Designing a nanobody against Mediator subunit 31

How does a binder cover an oily patch without stranding the polar groups around it? This site on Mediator of RNA polymerase II transcription subunit 31, from Phaeosphaeria nodorum, mixes leucines and aromatic rings with glutamates along its helices, beside a loop carrying histidine and glycines. Burying nonpolar surface is generally favorable, but buried polar groups need partners to replace water.

Target sequence: MASPPAQERPDVPLHGGFTRFELELEFVQCLANPVYLNYLATQKYFDKPEFVAYLDYLQYFAEPKYIKFLHHPGPTLRALELLQQERFRQDIITPGLANKLQIEGQRNAVPSQKD

Starting nanobody sequence: EVQLLESGGGEVQPGGSLRLSCAASGFFFGFYWMSWYRQAPGKQREWVSTILLTGRATYAESVKGRFTISRDNAKNTLYLQMSSLRAEDTAVYYCAALDPGRIFLPSLGEEAYYYWGQGTLVTVKP

In silico complex, binder last:
């Protein structure tokens, strides 16, 4: 079914008196939590093509119009970007990797990419 | 096994107060949006209140200012503090859990995304 672009859709009250935008904003910010990413992996969410497509759709939060609503835009958008990679989605089921990526993300305020 | 178990219902006079609890197990409670719904005899189930992971809460207009939703993720428990109760608040109250990762997936609109409790009866005398 053809529909208007996402940025043109009117906000419609959905579950619990929140609009879709408000619910998407709450969900996308969970992605900065590596424990939540591990949970999604263990529950096989990444095996669902429609969930992966949803993660791609949520990249609209990187646009200047929407990034201002993120409490932690750096970590959140970084996680969302990594989730576009099949390799990362396959690897995040390992809890140690999730913790390691969180630590490395904090250190990557000074980029270092060599060996 | 997912379980949501409501408690705290009972009979109360108009203007009285009750605190409902919903004990959760079998899933990662802290990763779910939680809601209270209610169903009066002969009526459709209606939404009462929702609390998100951040603690943001919303309320149906009919209960705003009288009911307070809260959650304790360490105890896997959802609460509804009800005050200034009225006869029209008489209903079976249900807690519900909704997975944020599934709510907007088209092929996953089945009830498996909404875990429901068995309900607890609140009766406010006329």
């Amino acid at each position: 079914m053809a529909s208007p672009p996402a940025q043109e859709r009117p906000d419609v009250p959905l579950h619990g008196g929140f609009t879709r935008f408000e619910l998407e904003l709450e969900f996308v910010q969970c992605l900065a939590n590596p424990v939540y990413l591990n949970y999604l992996a263990t529950q096989k969410y990444f095996d669902k093509p429609e969930f992966v497509a949803y993660l791609d759709y949520l990249q609209y939060f990187a646009e200047p119009k929407y990034i201002k609503f993120l409490h932690h835009p750096g970590p959140t958008l970084r996680a969302l970007e990594l989730l576009q990679q099949e390799r990362f989605r396959q690897d995040i089921i390992t809890p140690g990797l999730a913790n390691k990526l969180q630590i490395e993300g904090q250190r990557n305020a000074v980029p270092s990419q060599k060996d | 096994e997912v379980q949501l178990l409501e408690s705290g219902g009972g009979e109360v006079q108009p203007g009285g107060s009750l605190r409902l609890s919903c004990a959760a197990s079998g899933f990662f409670f802290g990763f779910y949006w939680m809601s209270w719904y209610r169903q009066a005899p002969g009526k459709q189930r209606e939404w009462v209140s929702t609390i998100l992971l951040t603690g943001r809460a919303t309320y149906a207009e009919s209960v705003k200012g009288r009911f307070t939703i809260s959650r304790d993720n360490a105890k896997n428990t959802l609460y509804l503090q009800m005050s200034s109760l009225r006869a029209e608040d008489t209903a079976v109250y249900y807690c519900a859990a909704l997975d944020p990762g599934r709510i907007f997936l088209p092929s996953l609109g089945e009830e498996a995304y909404y875990y429901w409790g068995q309900g607890t009866l609140v009766t406010v005398k006329p």

All structures and binding effects here are computed predictions, and experiments might show otherwise. Numbering runs sequentially along each chain, without an antibody scheme. Every substitution is in the nanobody, and each variant is built on and compared with the reference, the best design so far.

1. What does Phe28Tyr/Pro100Trp do to the starting design? It is probably a poorer predicted binder and is set aside. Position 28 in CDR1 still rests on target Tyr39. In CDR3, where proline grazes target Phe27 and Tyr36, tryptophan presses against target Leu23, Glu26 and Phe27. The nanobody shifts and gives up some framework contacts, perhaps to accommodate that bulk.

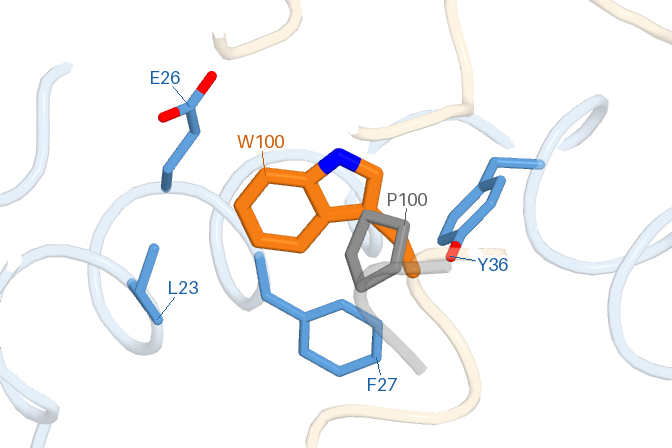
Pro100Trp near target Leu23, Glu26, Phe27 and Tyr36, with the old side chain gray, the new one orange and target residues blue. Each close-up shows one of several predicted models, with close polar atoms joined by dashes; the text follows the consensus of the predictions, so the two can differ.

2. What happens when Thr54Ser/Thr58Ser removes two methyl groups from CDR2? The variant is predicted to bind better and becomes the reference. Ser54 keeps the side-chain hydrogen bond to target Glu26, though not the backbone one, and Ser58 still bonds to the backbone of target Gly16. The contacts do not explain the gain.

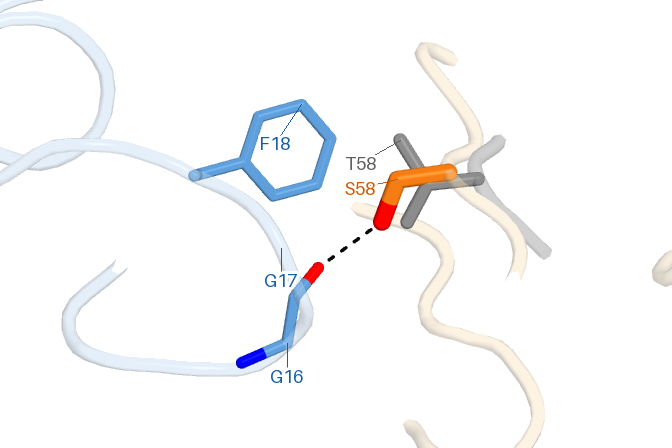
Thr58Ser beside target Gly16, Gly17 and Phe18.

3. How does Tyr32Val/Pro100Ile fare? It is predicted to bind more weakly, so the reference stands. Position 32 loses its faint touch on target Tyr39, while isoleucine settles against target Phe27. Extra packing at position 100 again accompanies a loss, although either substitution could be responsible.

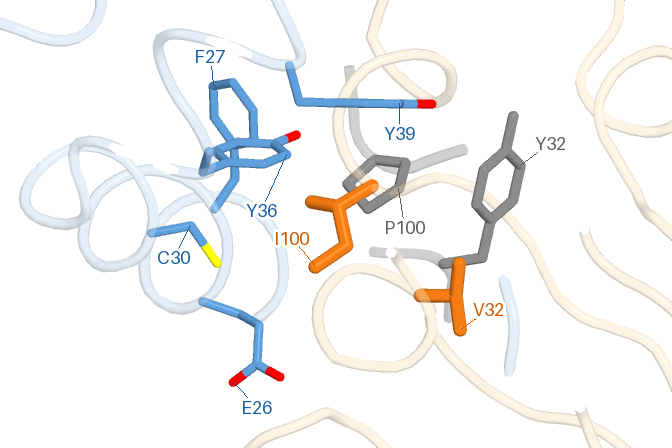
Pro100Ile and Tyr32Val with target Glu26, Phe27, Cys30, Tyr36 and Tyr39.

4. What about Gly30Ser/Phe31Lys/Gly101Ala? This variant is predicted to bind slightly better, and all three substitutions carry forward. Position 30 makes no lasting contact, and Lys31 gives up phenylalanine's packing on target Val35, Tyr36 and Tyr39. In a shifted pose, Ala101 nestles against target Phe27, Tyr45 and Phe51, which glycine only brushes. Its methyl may fill a small aromatic hollow, but its contribution is not isolated.

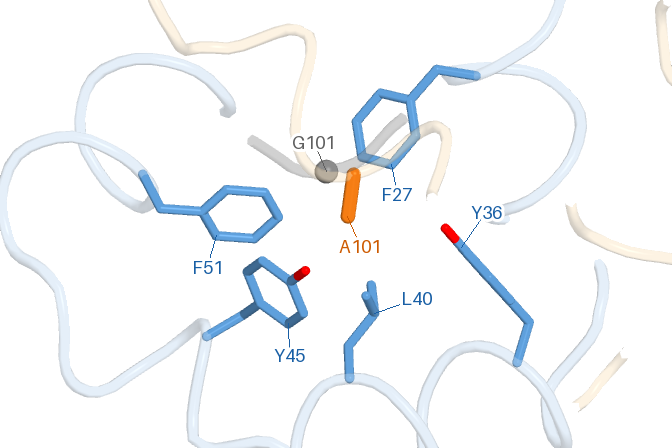
Gly101Ala among target Phe27, Tyr36, Leu40, Tyr45 and Phe51.

5. Does the smaller ring of Trp33His matter in CDR1? It is predicted to be neutral, and tryptophan stays. Histidine still lies against target Glu26 but loses the hydrogen bond to it and the packing on target Leu23. The nanobody repositions, and new contacts, including its Tyr37 against target Pro13, may compensate.

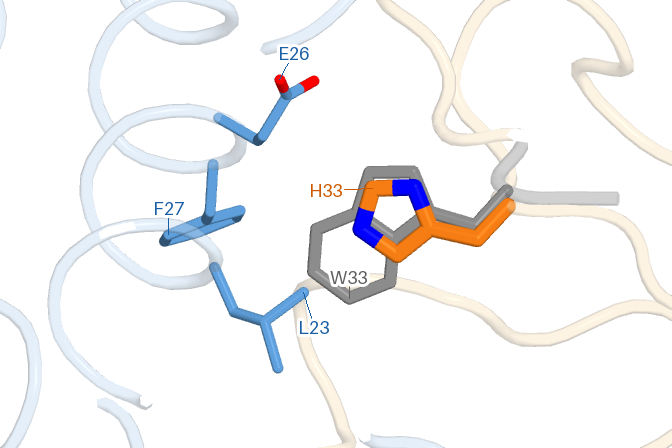
Trp33His beside target Leu23, Glu26 and Phe27.

6. And if Phe28Thr removes a ring altogether? Predicted binding is about the same, and the reference is unchanged. Phenylalanine lies against target Val35 and Tyr39, whereas threonine holds no contact, suggesting that this packing contributes little.

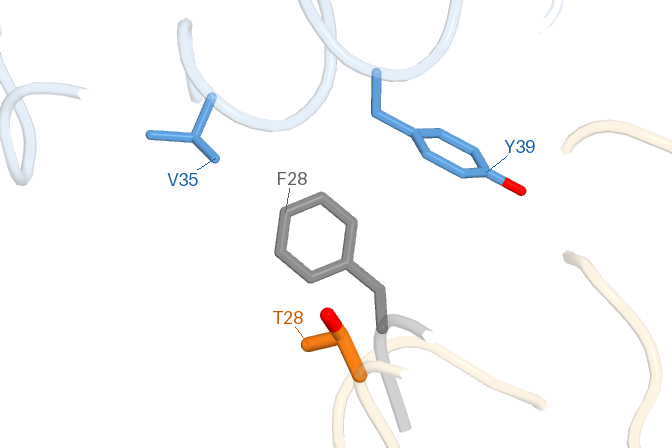
Phe28Thr near target Val35 and Tyr39.

7. What comes of Ala57Trp/Phe104Tyr/Tyr113Lys? The combination is predicted to be neutral and is not retained. Position 57 only skims target Phe18 at either size. Tyr104 preserves the packing on target Tyr45, Glu50, Phe51 and Tyr54 and adds target Ala2, while position 113 loses its hold on target His15. Gains and losses may cancel.

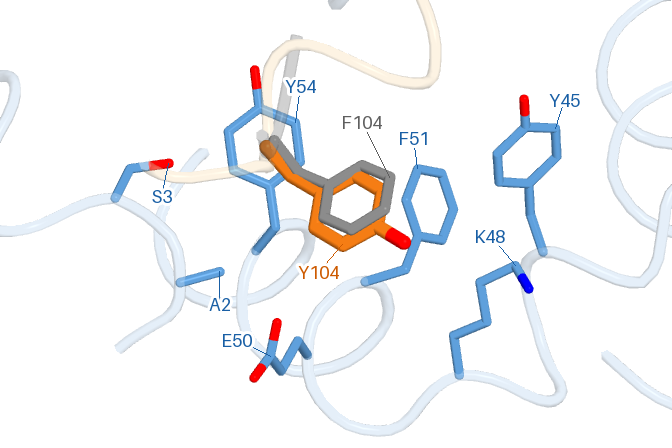
Phe104Tyr with target Ala2, Tyr45, Glu50, Phe51 and Tyr54.

8. How does CDR2 respond to Leu52Asn/Leu53Tyr? The variant is predicted to bind far worse, and both leucines stay. Asn52 gains a hydrogen bond to target Glu26 but leaves target Leu23, and Tyr53 reaches target Cys30 and Asp115. New polar bonds may not repay the loss of nonpolar packing and the cost of shedding water.

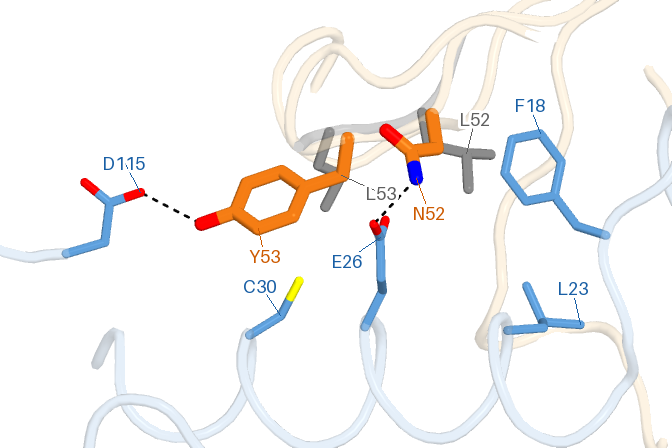
Leu52Asn/Leu53Tyr with target Phe18, Leu23, Glu26, Cys30 and Asp115.

9. What does Pro100Ala do alone? It gives a better predicted binder, which becomes the reference. Proline rests on target Phe27, whereas alanine only grazes target Phe27 and Tyr36, and the nanobody's neighboring Asp99 gains packing on target Tyr45. A small residue free of proline's ring may let CDR3 settle, consistent with the poorer results for variants carrying tryptophan or isoleucine here.

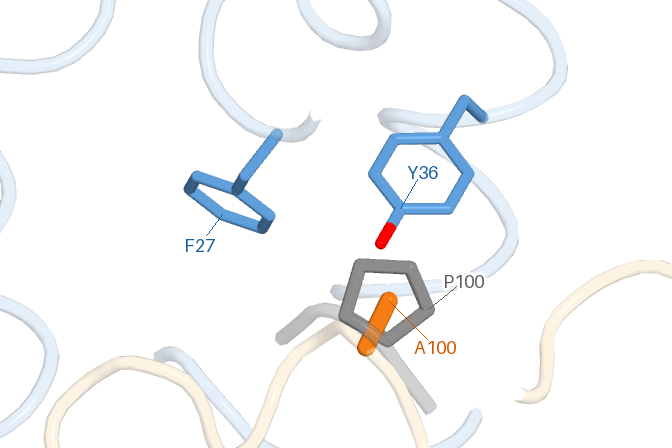
Pro100Ala near target Phe27 and Tyr36.

10. Where does Ser58Val/Leu105Lys/Leu108Gln lead? It is predicted to be deleterious and is dropped. Valine has no hydroxyl to bond with the backbone of target Gly16. Lys105 trades a backbone hydrogen bond to target Arg20 for a salt bridge with target Glu50, and position 108 releases target His15. The new charge pair apparently cannot offset the losses.

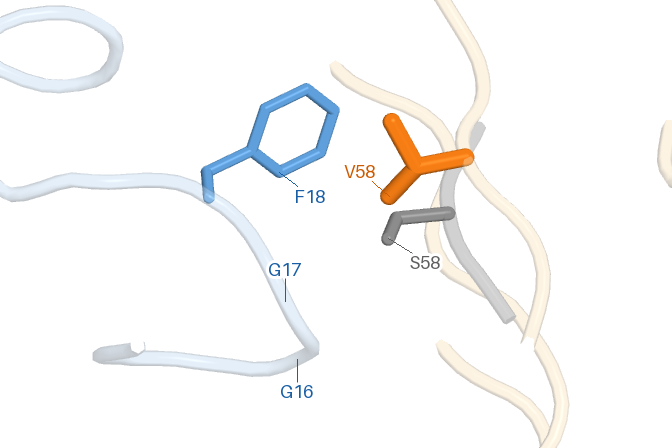
Ser58Val beside target Gly16, Gly17 and Phe18.

11. What follows from Lys31Met/Trp33Tyr/Ile103Val? The variant is predicted to bind far more weakly and is discarded. Position 31 loses target Tyr39, and position 33 moves its hydrogen bond from target Glu26 to the backbone of target Leu23. The pose changes, with Val103 absent from isoleucine's seat among target Leu23, Glu24, Phe27 and Tyr54. Vacating it is plausibly costly, but any of the substitutions could drive the movement.

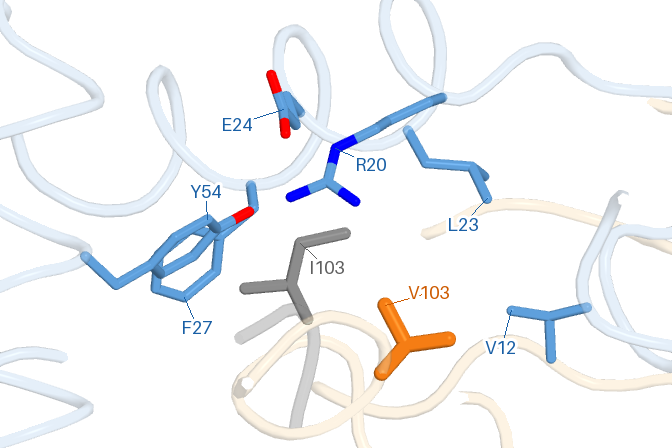
Ile103Val with target Val12, Arg20, Leu23, Glu24, Phe27 and Tyr54.

12. How about Trp33Arg/Arg56Lys/Ser58Tyr? This is a far poorer predicted binder, so the reference holds. Position 33 loses its hydrogen bond to target Glu26. Lys56 keeps the salt bridge to target Glu22 but leaves target Phe18, and Tyr58 bonds to target Glu22 instead of Gly16. Arginine's charge against nonpolar target Leu23, or tyrosine's bulk against the target loop, may be to blame.

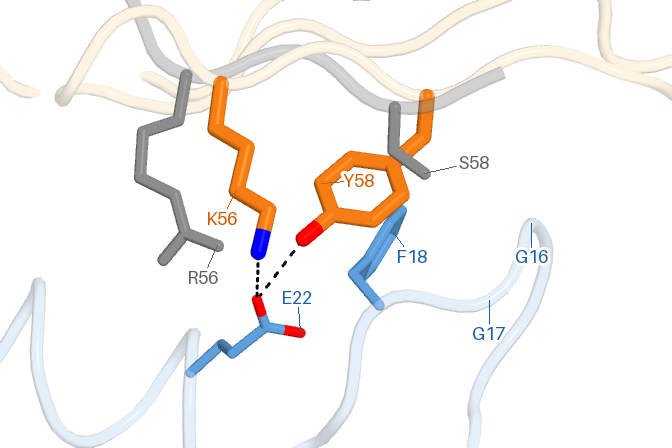
Ser58Tyr and Arg56Lys with target Gly16, Gly17, Phe18 and Glu22.

13. How does Phe28Thr behave now that the reference carries Ala100? Again it is predicted to be neutral and is not adopted. This time threonine touches target Tyr39, as phenylalanine does. With or without that contact, the ring seems dispensable.

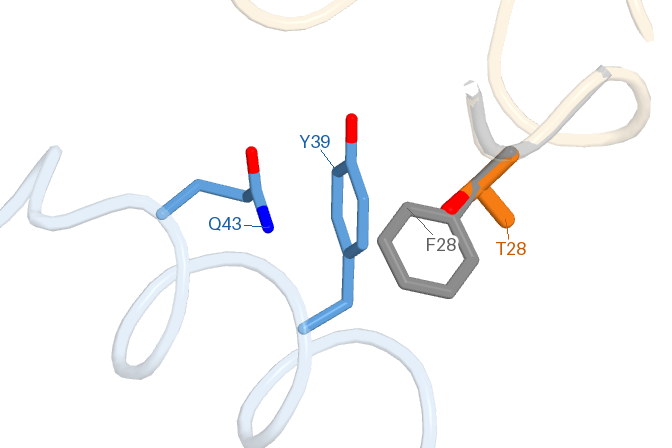
Phe28Thr near target Tyr39 and Gln43.

14. What is the effect of Tyr113Gln, late in CDR3? The variant is predicted to bind worse, and tyrosine stays. Glutamine loses both the hydrogen bond and the packing with target His15, and the nanobody shifts. Tyrosine may steady the pose, though the neutral combination containing Tyr113Lys suggests that its loss can be tolerated in another setting.

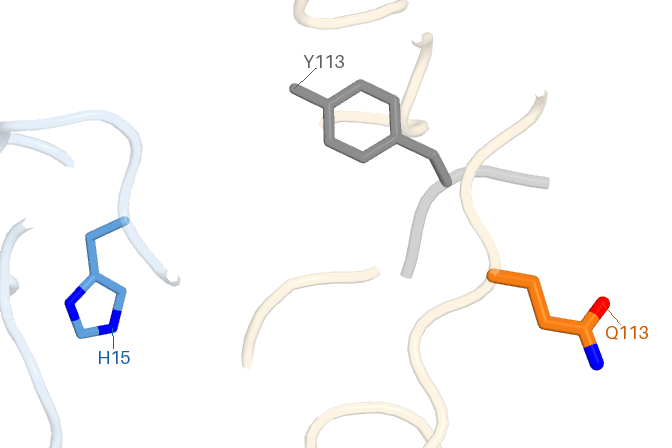
Tyr113Gln beside target His15.

15. Does Arg56Lys, one positive charge for another, make a difference? It is predicted to bind about equally well, leaving the reference in place. Lysine still leans on target Phe18 but forms no salt bridge with target Glu22. That bridge seems to add little, which points toward positions 33 and 58 for the loss in variant 12.

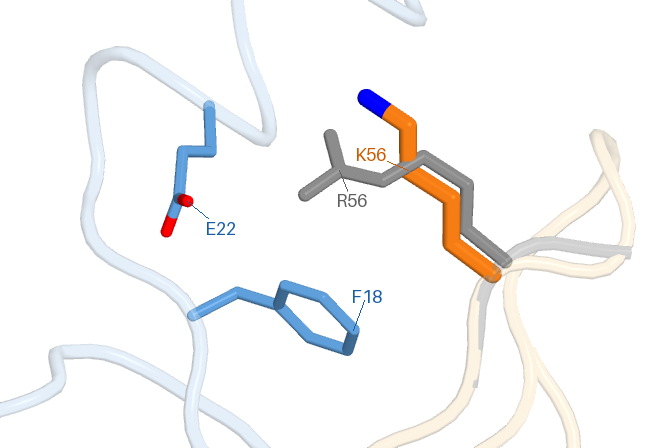
Arg56Lys with target Phe18 and Glu22.

16. What if Phe28Met/Lys31Met puts two methionines in CDR1? The pair is predicted to be deleterious and is left behind. Both positions keep target Tyr39, and position 31 keeps target Tyr36, although the nanobody's Asp99 loses its packing on target Tyr39. These small changes offer no clear explanation.

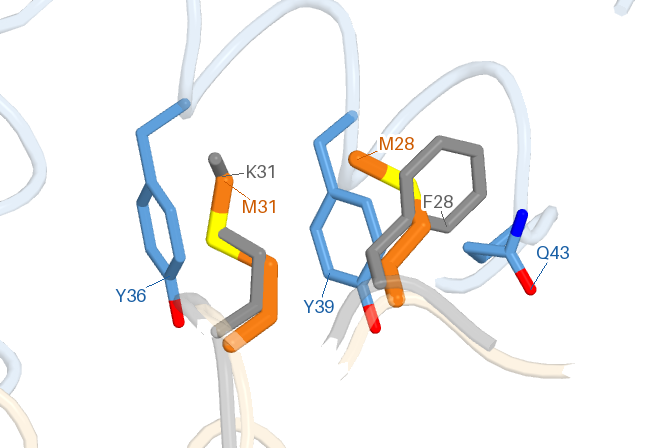
Phe28Met/Lys31Met near target Tyr36, Tyr39 and Gln43.

17. How does Arg56Thr/Ser58Val/Ile103Gln compare? It is predicted to bind much more weakly and is not kept. Thr56 lacks the bridge to target Glu22, and Val58 again lacks the bond to target Gly16. Gln103 occupies isoleucine's seat, adding hydrogen bonds to target Tyr54 and the backbone of target Leu23 and Glu24. Burying an amide in this largely oily spot may cost more than those bonds return.

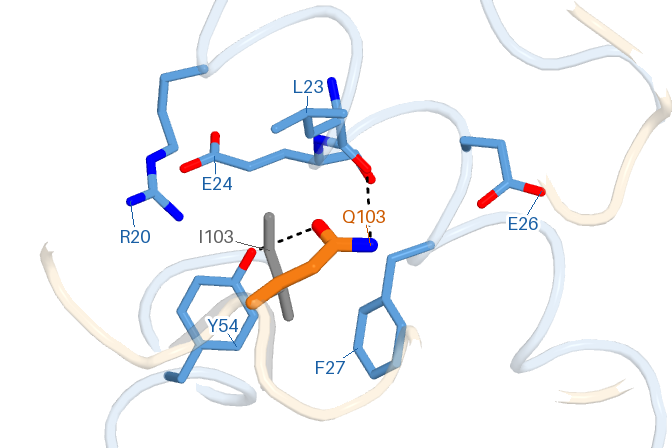
Ile103Gln among target Arg20, Leu23, Glu24, Phe27 and Tyr54.

18. What results from Lys31Phe/Leu108Gly? The pair is predicted to be strongly deleterious, and the reference stands. Phe31 recovers its original packing on target Val35, Tyr36 and Tyr39, but Gly108 loses leucine's packing and backbone bond with target His15, and the pose moves. As in variant 10, releasing that histidine may contribute.

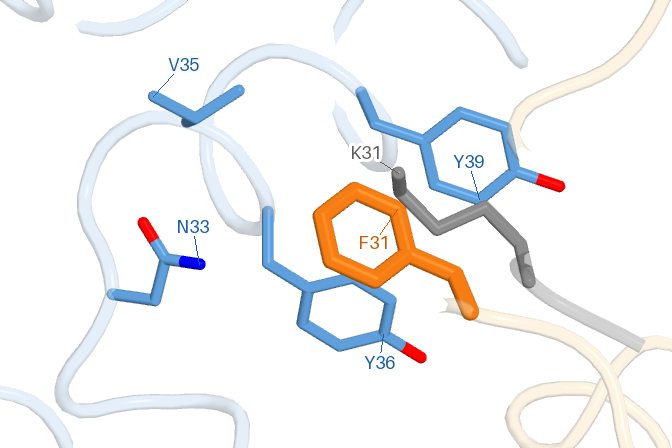
Lys31Phe near target Asn33, Val35, Tyr36 and Tyr39.

19. What happens when Arg56Gly/Ile103Val trims two side chains? The change is predicted to be neutral and is not carried forward. Glycine forfeits the bridge to target Glu22 and scarcely meets target Phe18. Valine keeps all of isoleucine's contacts, including the backbone bond to target Arg20, so valine alone is unlikely to explain variant 11.

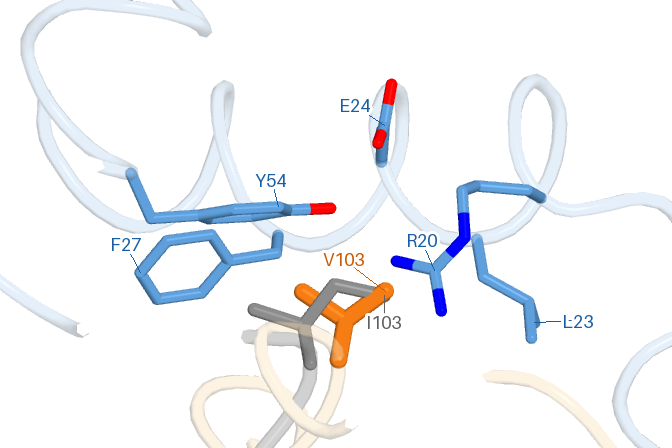
Ile103Val among target Arg20, Leu23, Glu24, Phe27 and Tyr54.

The best design overall is variant 9, which carries Gly30Ser/Phe31Lys/Thr54Ser/Thr58Ser/Pro100Ala/Gly101Ala. It is predicted to bind far better than the start, with a confidently modelled interface.

Final nanobody sequence: EVQLLESGGGEVQPGGSLRLSCAASGFFFSKYWMSWYRQAPGKQREWVSTILLSGRASYAESVKGRFTISRDNAKNTLYLQMSSLRAEDTAVYYCAALDAARIFLPSLGEEAYYYWGQGTLVTVKP

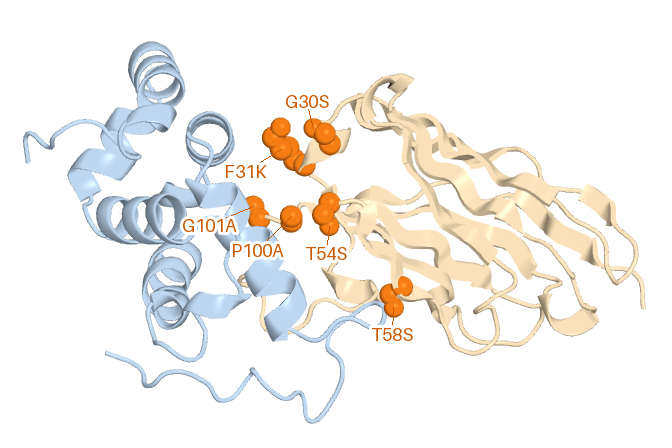
The final complex, with the target pale blue, the nanobody pale orange and side chains that differ from the start as orange spheres.

What, then, does this target want? Against its helices, the predictions favor nonpolar nanobody side chains: leucine at 52, isoleucine or valine at 103, and an aromatic ring at 104. Nearby they favor alanine at 100, the only gain traced to a single substitution, and perhaps at 101. Hydrogen bonds frame this packing, with nanobody Trp33, Ser54 and the Leu53 backbone meeting target Glu26, and nanobody Asp99 meeting target Tyr39 and Tyr45. Along the target's loop, the favored design offers the small hydroxyl of Ser58 to target Gly16, and sets Leu108 and Tyr113 against target His15.

Nanobody positions 28 and 56 appear tolerant, while variants that replace Lys31 with a nonpolar residue fare worse. The predictions also disfavor bulk at 100, valine or tyrosine at 58, polar amides at 52 and 103, and generally the loss of contact with target His15, although most of these warnings rest on combined substitutions.